The surface this antibody Fv covers on the Leucobacter tail assembly chaperone is mostly helical, with a short stretch of strand and loop alongside. It offers a patch of leucine, isoleucine, alanine and aromatic side chains, mixed with glutamates and lysines. Every complex described here is a computed model, and every binding outcome is a prediction drawn from such models, not a measurement.

Target sequence: MTETTRTKSAKKPADHKPANTATVKVKYAGAEFEVPVGAASSARLLRLLEKNAIAAAIERLIGDDGYDRLLDAIEDGFGTDDMEKVAEFLGKALEAAGAKN

Starting Fv: VH: EVQLVESGGGVVQPGGSLRLSCAASGFIFITTDMHWVRQAPGKGLEWVSVIKWFGNKKYYADSVKGRFSISRDDSKNSLYLQMNSLRTEDTALYYCAKVDYYQPDGSVYLTSYLSVWGQGTTVTVSS VL: QSVLTQPPSASGTPGQRVTISCSGSSSKIRGLPINWYQQLPGTAPKLLIYSNNERASGVPDRFSGSKSGTSASLAISGLQSEDEADYYCAADDNGKSVVFGGGTKLTVL

The two are predicted to dock like this:
């Protein structure tokens, strides 16, 4: 039908701003990260978690630069960029984000 | 509110099996480590098992290794404990509990604790 | 193997300060942070203190935890009748296991 037109108008979901820009600070591995309040209720984030897409979930939570900082902090503090440490951060961050109103 | 509800307890004979369930709500279950802890009548608390959310890692107390199996179903927000080859000393009230973390100032390591507990489900193993 | 030792009982009168000790049997367990759980009669355990000295949400200031050298302590100041409960110290081994103390029955006289 007009699928080519819809493909062309596709969009900029990446330009989509969150409705709420408030953050909570989360400490991990000697560093501090800004995590959006209400991230724990994000359907897109939960879908990534269900797919076990941990890296994409972190990037959505703290951005590409934030993820690089997290990996650097883990490597500086523990000597390795172990995914178990990344997973620890993710669990802590989502709990902190869910605790704020 | 965070809520944990255990079920599946009952009376069984030695050598029998039982499967406990823990229904979780009010928090993000899929990224949360979960424990089972038991308490024999008139006795103290005894840790039984943990399942980590990442990597499907599972750890057991020596007293239950090889007989008990912890598992989770993230689509149902549920934790399970399969108990096989039950013994009279497994008689207890069984709790599920969720983990939270804290990072002390000056440490790169997290400490963890059991922040919320269910009310428990009773298992009685007797002949 | 790893054991946390608590006195089996403690007592006090209203308004007094009571302490409950917790000590580990090995150098490994003595190096771990201590959590404290309160169990009121007929109820599930409730988190009281975590990471040696941090109070859980809703826990009154009269409850405090400390760790000095290899021994941990729970202190209850201004003792009240509703504090009558069993108290457990615990050590979490890097998220891979938990060791509980034997518990202390606190009686308020």
């Amino acid at each position: 039908m007009t699928e080519t037109t819809r493909t062309k108008s596709a969009k900029k979901p990446a330009d989509h701003k969150p409705a709420n820009t408030a953050t909570v600070k989360v400490k991990y591995a000697g560093a501090e990260f800004e995590v959006p309040v209400g991230a724990a209720s994000s359907a897109r984030l939960l879908r990534l978690l269900e797919k076990n897409a941990i890296a994409a979930a972190i990037e959505r939570l703290i951005g590409d630069d934030g993820y690089d900082r997290l990996l650097d902090a883990i490597e500086d503090g523990f000597g390795t960029d172990d995914m178990e440490k990344v997973a620890e951060f993710l669990g802590k961050a989502l709990e902190a984000a869910g605790a704020k109103n | 509110e965070v809520q944990l509800v255990e079920s599946g307890g009952g009376v069984v004979q030695p050598g029998g099996s039982l499967r406990l369930s823990c229904a979780a709500s009010g928090f993000i279950f899929i990224t949360t480590d979960m424990h089972w802890v038991r308490q024999a009548p008139g006795k103290g608390l005894e840790w039984v098992s943990v399942i980590k959310w990442f990597g499907n890692k599972k750890y057991y107390a020596d007293s239950v290794k090889g007989r008990f199996s912890i598992s989770r179903d993230d689509s149902k927000n549920s934790l399970y404990l399969q108990m096989n080859s039950l013994r009279t000393e497994d008689t207890a009230l069984y709790y599920c509990a969720k983990v939270d973390y804290y990072q002390p100032d000056g440490s790169v390591y997290l400490t963890s604790y059991l922040s919320v507990w269910g009310q428990g489900t009773t298992v009685t193993v007797s002949s | 193997q790893s054991v946390l030792t608590q006195p089996p009982s403690a007592s006090g009168t209203p308004g007094q300060r009571v302490t409950i000790s917790c000590s580990g049997s090995s150098s490994k367990i003595r190096g771990l942070p201590i959590n404290w759980y309160q169990q009121l009669p007929g109820t599930a355990p409730k988190l009281l203190i975590y990471s040696n000295n941090e109070r859980a949400s809703g826990v009154p200031d009269r409850f405090s935890g400390s760790k000095s050298g290899t021994s941990a302590s729970l202190a209850i100041s201004g003792l009240q009748s509703e504090d009558e409960a069993d108290y457990y110290c615990a050590a979490d081994d890097n998220g891979k296991s938990v060791v509980f103390g034997g518990g202390t029955k606190l009686t308020v006289l």

Binder residues are marked HC for the heavy chain or LC for the light chain, and unmarked residues belong to the target. Numbering runs sequentially along each chain and follows no antibody scheme. The starting Fv, which meets the target through its three heavy-chain CDR loops, serves as the first lead.

Step 1 is HC I28T + Y101M, and computed binding goes up. In CDR-H1, HC Ile28 rests against the target's Ala40, whereas the smaller threonine only grazes Ala40, Leu46 and Leu94. In CDR-H3, HC Tyr101 hardly reaches Glu88, but methionine settles against it, perhaps because a flexible chain fits there more easily than a ring. HC Gln103 loses its hydrogen bond to the Ala29 backbone. Neither change can be credited alone, and both enter the current lead.

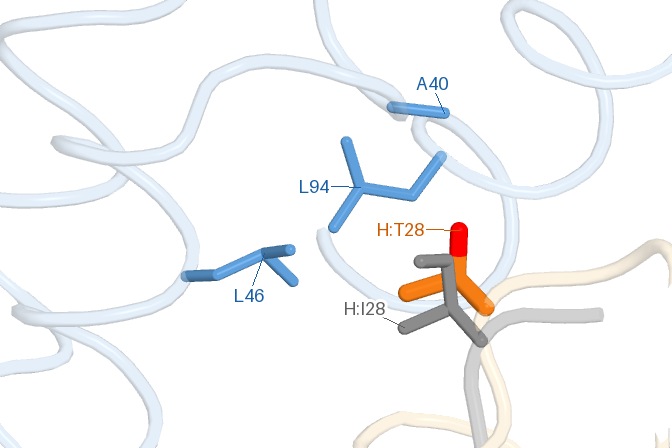
HC I28T beside target Ala40, Leu46 and Leu94, with the old side chain in gray, the new one in orange and target residues in blue. Throughout, dashed lines are the polar contacts of just the one model drawn; the description keeps to bonds found in a majority of the models.

Step 2 makes HC V108S + Y109T + L110F, with a strongly negative predicted effect. In the current lead, these CDR-H3 residues form a run of packing contacts: HC Val108 on Ala29, Gly77 and Phe78, HC Tyr109 on Phe78, and HC Leu110 on Tyr28, Glu88 and Lys92. The variant cannot be placed reliably on the target. Lost nonpolar surface or crowding by the new phenylalanine could be responsible, and the changes are dropped.

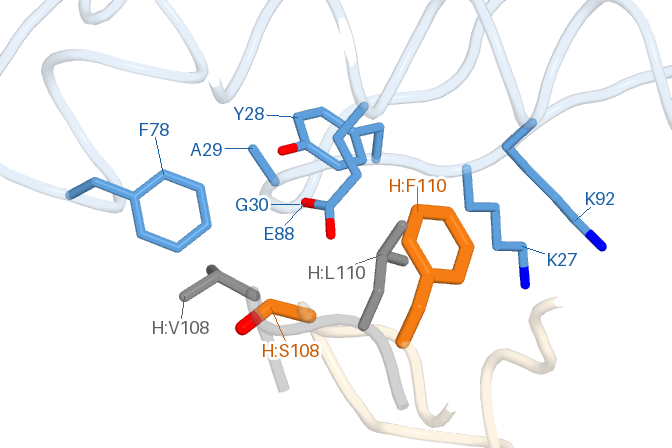
HC L110F and HC V108S with nearby target residues, including Tyr28, Ala29, Phe78, Glu88 and Lys92.

With HC S112Y in step 3, the Fv is more likely to bind, by the model. The serine in CDR-H3 has no lasting contact with the target. Tyrosine is long enough to lie against Glu88 and hydrogen-bond to it, which probably explains the gain. The bond from HC Gln103 to the Ala29 backbone also returns. HC Tyr112 is carried forward.

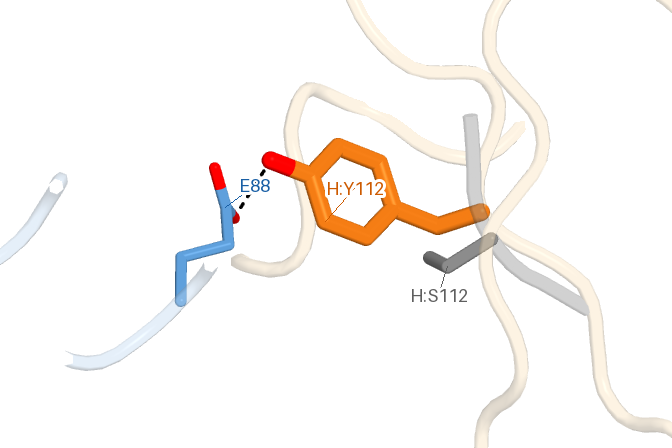
HC S112Y next to target Glu88.

Step 4 tries HC Q103V + V108S, and computed binding falls sharply. HC Gln103 lies along Lys27 and Tyr28 and hydrogen-bonds to the backbone of Tyr28 and Ala29, which a valine side chain cannot do. Serine at HC 108 would also offer less nonpolar surface to Phe78. With no dependable pose for the variant, both explanations remain inferences. The current lead stands.

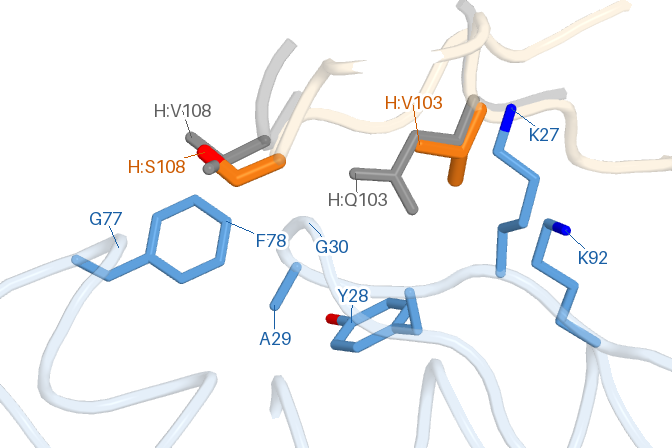
HC Q103V + V108S laid onto the earlier design's pose, near target Lys27, Tyr28, Ala29, Gly77 and Phe78.

For step 5, HC K98R + V108F + Y112H, the predicted effect is strongly negative. Arginine at HC 98 in CDR-H3 keeps the salt bridge to Glu95. Phenylalanine at HC 108 keeps the valine's partners and adds Gly30, while histidine at HC 112 still hydrogen-bonds to Glu88 but no longer packs against it. Such modest differences do not account for so large a drop, although the ring at HC 108 may be a tight fit. None of the changes is kept.

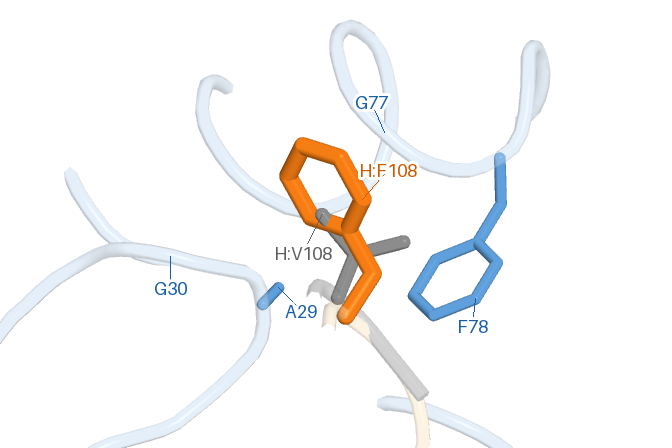
HC V108F among target Ala29, Gly30, Gly77 and Phe78.

HC T31K + Y109L, in step 6, leaves the Fv much less likely to bind, by the model. HC Thr31 in CDR-H1 sits against Leu49 and Leu94, and HC Tyr109 against Phe78. The variant finds no convincing position. Placing a long, charged lysine against leucines is a plausible cause, though this pair does not isolate it. The current lead is unchanged.

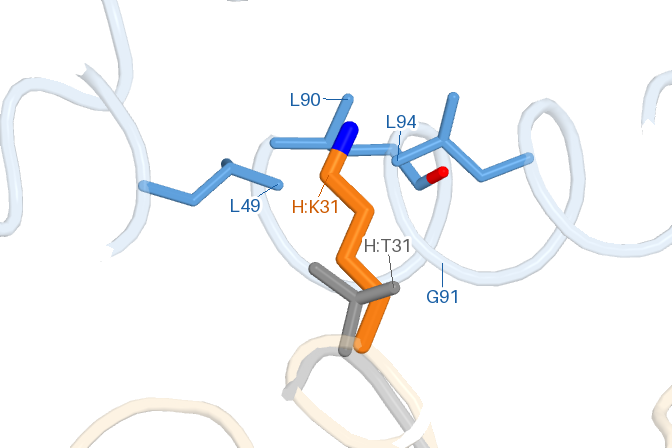
HC T31K overlaid on the earlier design's pose, with target Leu49, Leu90, Gly91 and Leu94.

Step 7 combines HC G55E + LC K28N, and computed binding goes up. Neither position, in CDR-H2 and CDR-L1 respectively, holds a steady contact with the target before or after, so the contacts do not explain the result. An indirect effect on loop shape or overall charge is possible. Both changes join the current lead.

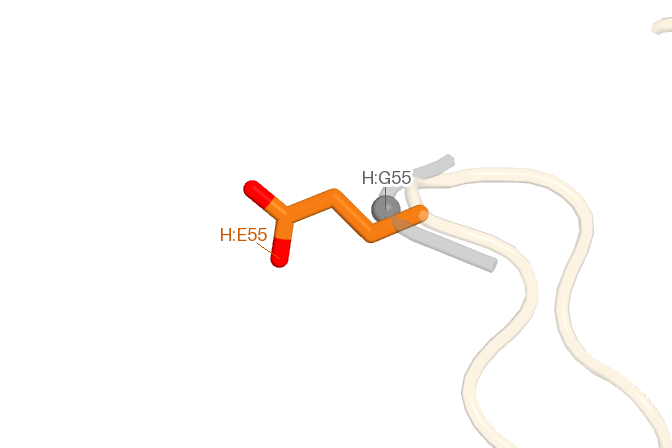
HC G55E, with no target residue close enough to be drawn.

In step 8, HC T31N + D105I has a large negative predicted effect. Asparagine puts a more polar group where HC Thr31 meets Leu49 and Leu94, and isoleucine cannot form the salt bridge that HC Asp105 in CDR-H3 makes with Lys27. Either could matter, but the modelled complex is too uncertain to show new contacts. The pair is set aside.

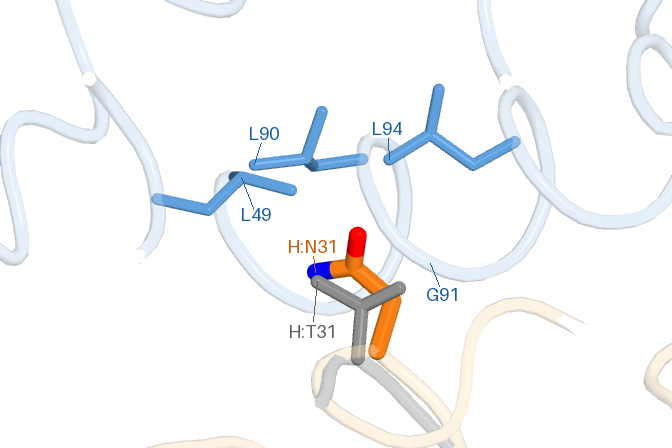
HC T31N laid onto the earlier design's pose, beside target Leu49, Leu90, Gly91 and Leu94.

Step 9 is HC Y109E alone, and computed binding stays about level. The tyrosine's packing on Phe78 dwindles to a glancing touch from glutamate, while HC Thr28 settles onto Leu94. The aromatic ring therefore seems dispensable, which shifts suspicion toward the accompanying changes in steps 2 and 6. The current lead keeps its tyrosine at this step.

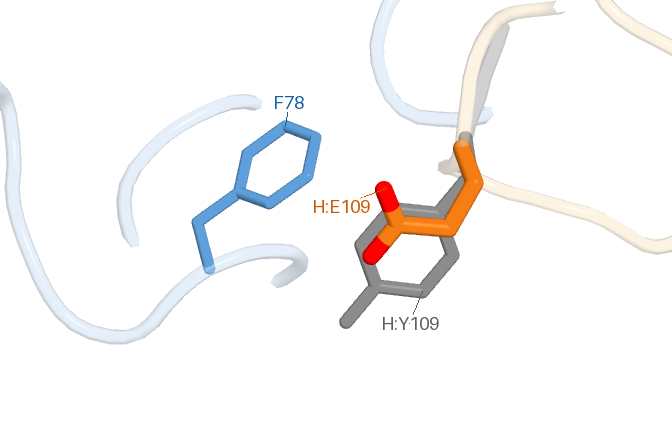
HC Y109E next to target Phe78.

Step 10 introduces HC K57D + D100I + L110E, and the model makes binding far less likely. HC Lys57 in CDR-H2 forms a salt bridge with Glu84, so aspartate would turn attraction into repulsion. Glutamate in place of HC Leu110 would likewise bring a negative charge near Glu88. Isoleucine removes the like-charge pairing of HC Asp100 in CDR-H3 with Glu95, but any benefit is hidden in a variant that has no trustworthy pose. All three changes are discarded.

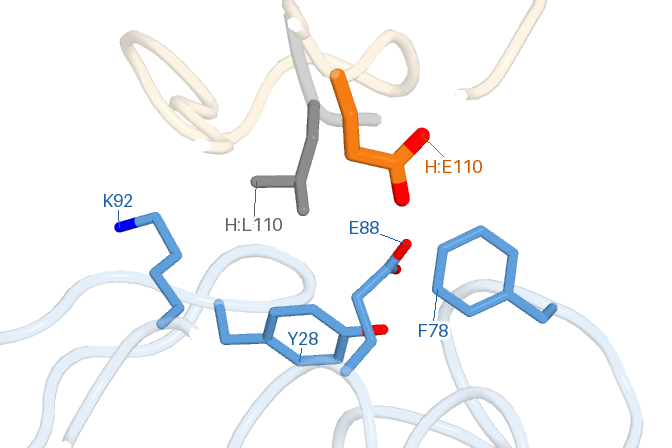
HC L110E overlaid on the earlier design's pose, with target Tyr28, Phe78, Glu88 and Lys92.

With HC I30S + D100N + Y112E in step 11, computed binding goes down steeply. HC Ile30 in CDR-H1 covers Leu49 and Glu50, which serine is probably too small to do, and glutamate at HC 112 would face Glu88 with a like charge in place of the tyrosine's hydrogen bond. Asparagine at HC 100 should ease the repulsion with Glu95, but the variant's placement is too uncertain to tell. The current lead stays.

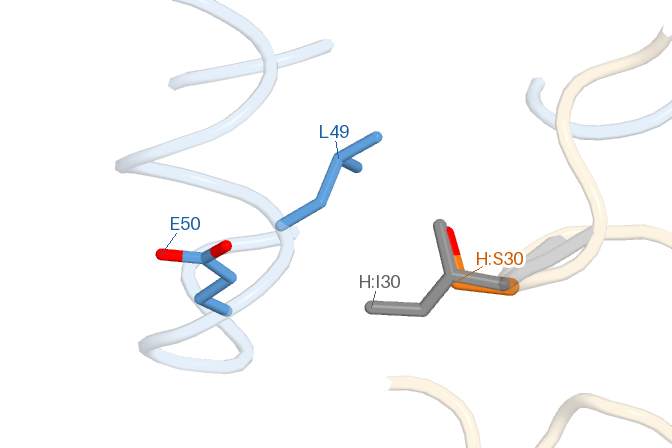
HC I30S laid onto the earlier design's pose, beside target Leu49 and Glu50.

Step 12, HC K57R + D105E, has an essentially neutral predicted effect. Arginine preserves the salt bridge to Glu84, and glutamate preserves the one to Lys27. At these positions the charge appears to matter more than the exact side chain carrying it. Neither change is adopted.

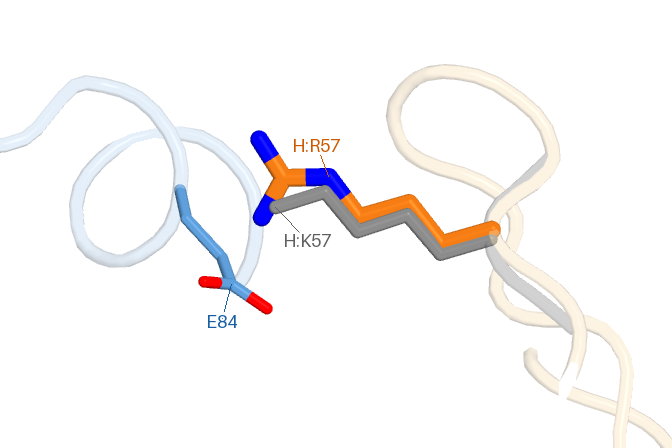
HC K57R next to target Glu84.

Step 13 makes HC D100S + Y109E + L110Q, and the predicted effect is positive. Serine at HC 100 replaces the like-charge approach to Glu95 with a hydrogen bond. Glutamine at HC 110 gives up the leucine's contact with Glu88, but still lies against Tyr28 and Lys92 and now hydrogen-bonds to that lysine. HC Glu109 rests on Phe78, as the tyrosine does. Elsewhere, HC Gln103 gains a bond to the Gly30 backbone and HC Val108 loses touch with Gly77. Better polar matching at HC 100 and HC 110 is a reasonable reading, since HC Y109E alone is neutral. All three changes pass into the current lead.

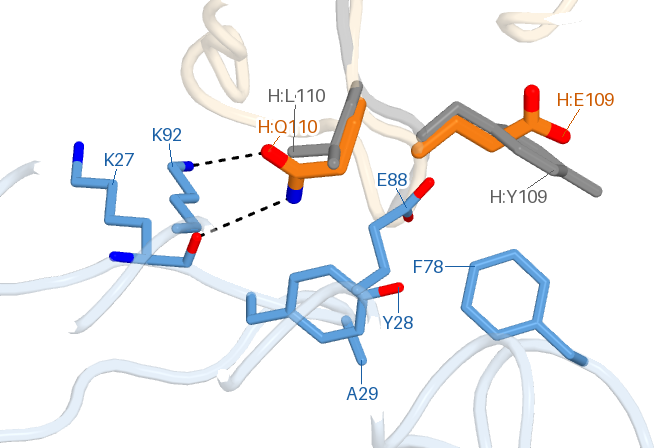
HC L110Q and HC Y109E with nearby target residues, including Tyr28, Phe78, Glu88 and Lys92.

LC N28K restores the original lysine in step 14, and the Fv is about as likely to bind as before, by the model. Neither residue engages the target steadily. This hints that HC G55E is the more useful half of step 7, although the surrounding sequence now differs. LC Asn28 remains in the current lead.

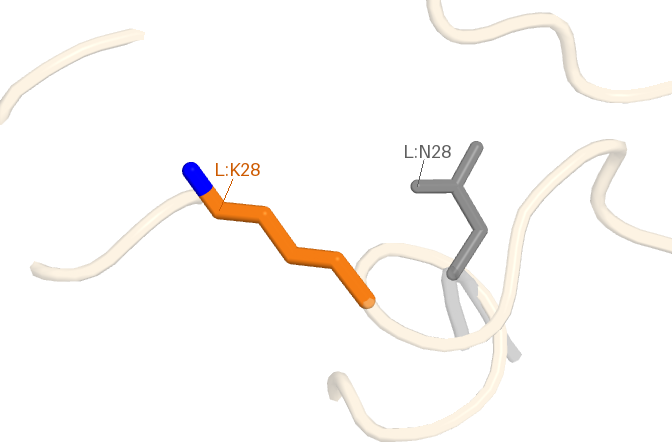
LC N28K, with no target residue near enough to be drawn.

Step 15 tests HC S100D + V108T, and computed binding drops a long way. Aspartate trades the hydrogen bond to Glu95 for a like-charge pairing again, and threonine at HC 108 touches Gly77 and Phe78 instead of Ala29 and Phe78. The wider interface shifts too. HC Met101 moves from Lys92 to Tyr28 and HC Gln110 gains hydrogen bonds to Lys85 and Glu88, but HC Lys57 loses its bridge to Glu84 and HC Gln103 comes off Lys27. Renewed repulsion may contribute, though the threonine's share is unknown. The pair is rejected.

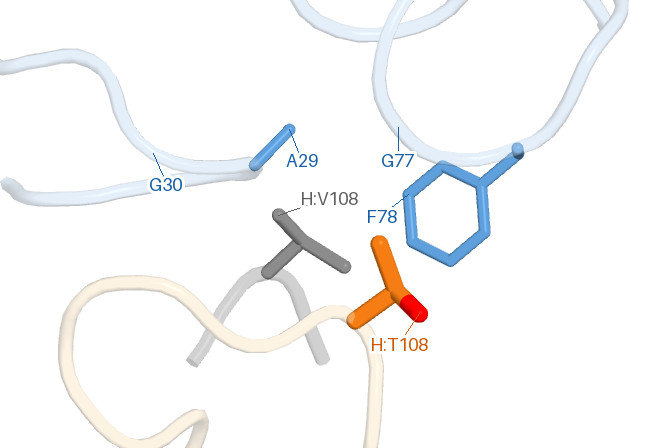
HC V108T among target Ala29, Gly30, Gly77 and Phe78.

In step 16, HC V108I leaves computed binding essentially unchanged. Isoleucine holds on to Ala29 and Phe78 and also reaches Gly77. The site seems to accept a slightly larger branched aliphatic side chain without rewarding it, and valine stays.

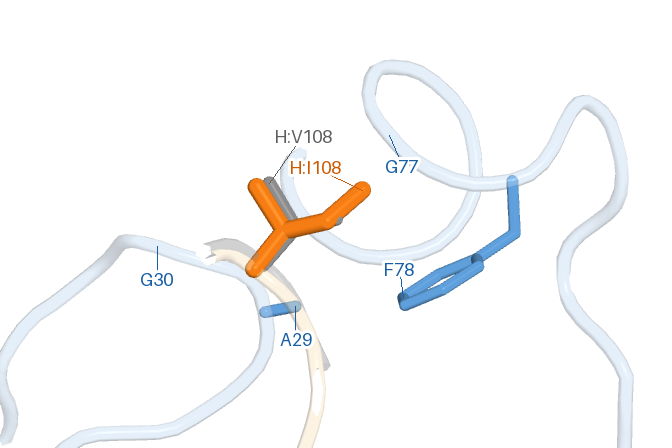
HC V108I with target Ala29, Gly30, Gly77 and Phe78.

Step 17 is HC S100K, and its predicted effect is strongly negative. Although opposite in charge to Glu95, the lysine only leans on it, forming no salt bridge and losing the serine's hydrogen bond. HC Met101 and HC Gln110 gain contacts with Tyr28, and HC Val108 with Gly77. However, HC Phe54 leaves Ile54, HC Gln103 leaves Lys27, and the bridge from HC Lys57 to Glu84 breaks. The long side chain may disturb how the Fv sits, especially as HC Lys98 already pairs with Glu95. Serine is retained.

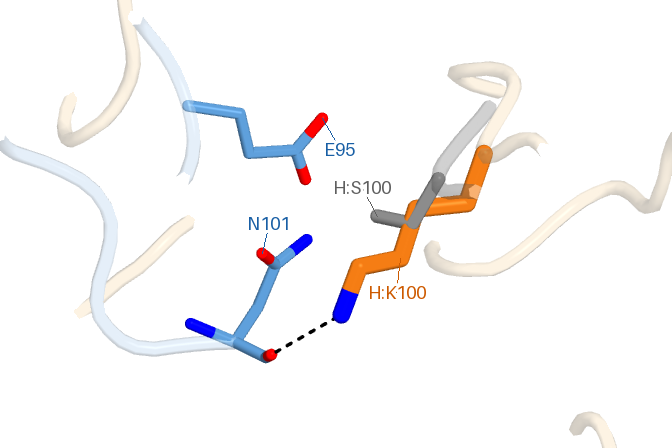
HC S100K beside target Glu95 and Asn101.

The best design overall is the lead from step 13, carrying HC I28T + G55E + D100S + Y101M + Y109E + L110Q + S112Y together with LC K28N. By the model, it is far more likely to bind than the starting Fv, and its interface is predicted with confidence.

Final Fv: VH: EVQLVESGGGVVQPGGSLRLSCAASGFTFITTDMHWVRQAPGKGLEWVSVIKWFENKKYYADSVKGRFSISRDDSKNSLYLQMNSLRTEDTALYYCAKVSMYQPDGSVEQTYYLSVWGQGTTVTVSS VL: QSVLTQPPSASGTPGQRVTISCSGSSSNIRGLPINWYQQLPGTAPKLLIYSNNERASGVPDRFSGSKSGTSASLAISGLQSEDEADYYCAADDNGKSVVFGGGTKLTVL

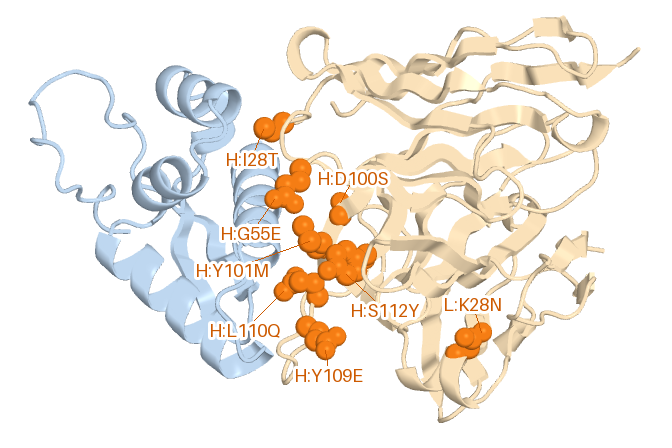
The whole final complex, with the target in pale blue, the binder in pale orange and the side chains that differ from the start as orange spheres.

Against this target, the predictions favor a heavy chain that covers the nonpolar patches with matching side chains. HC Thr28, Ile30 and Thr31 together cover the target's Leu49 and Leu94. The aromatic HC Trp53 and HC Phe54, never varied here, cover Ile54, Met83, Ala87 and Leu90. At HC 108, valine or isoleucine suits Ala29 and Phe78, while HC 109 accepts either tyrosine or glutamate.

Among the polar contacts, the predictions favor positive charges at HC 57 and HC 98 for Glu84 and Glu95, a negative charge at HC 105 for Lys27, and glutamine at HC 103 for the backbone from Tyr28 to Gly30. Tyrosine at HC 112, reaching Glu88, is the one gain shown by a single change. The best model also has a small, neutral hydrogen-bonding residue at HC 100, methionine at HC 101 against Glu88 and Lys92, and glutamine at HC 110 bonded to Lys92.

The predictions argue directly against lysine at HC 100, so an opposite charge on the target is not enough to justify a charged side chain. Less directly, because the evidence comes from combined changes, they argue against acids facing Glu84, Glu88 or Glu95, more polar residues at HC 30 or HC 31, polar or aromatic residues at HC 108, and nonpolar replacements at HC 103 or HC 105.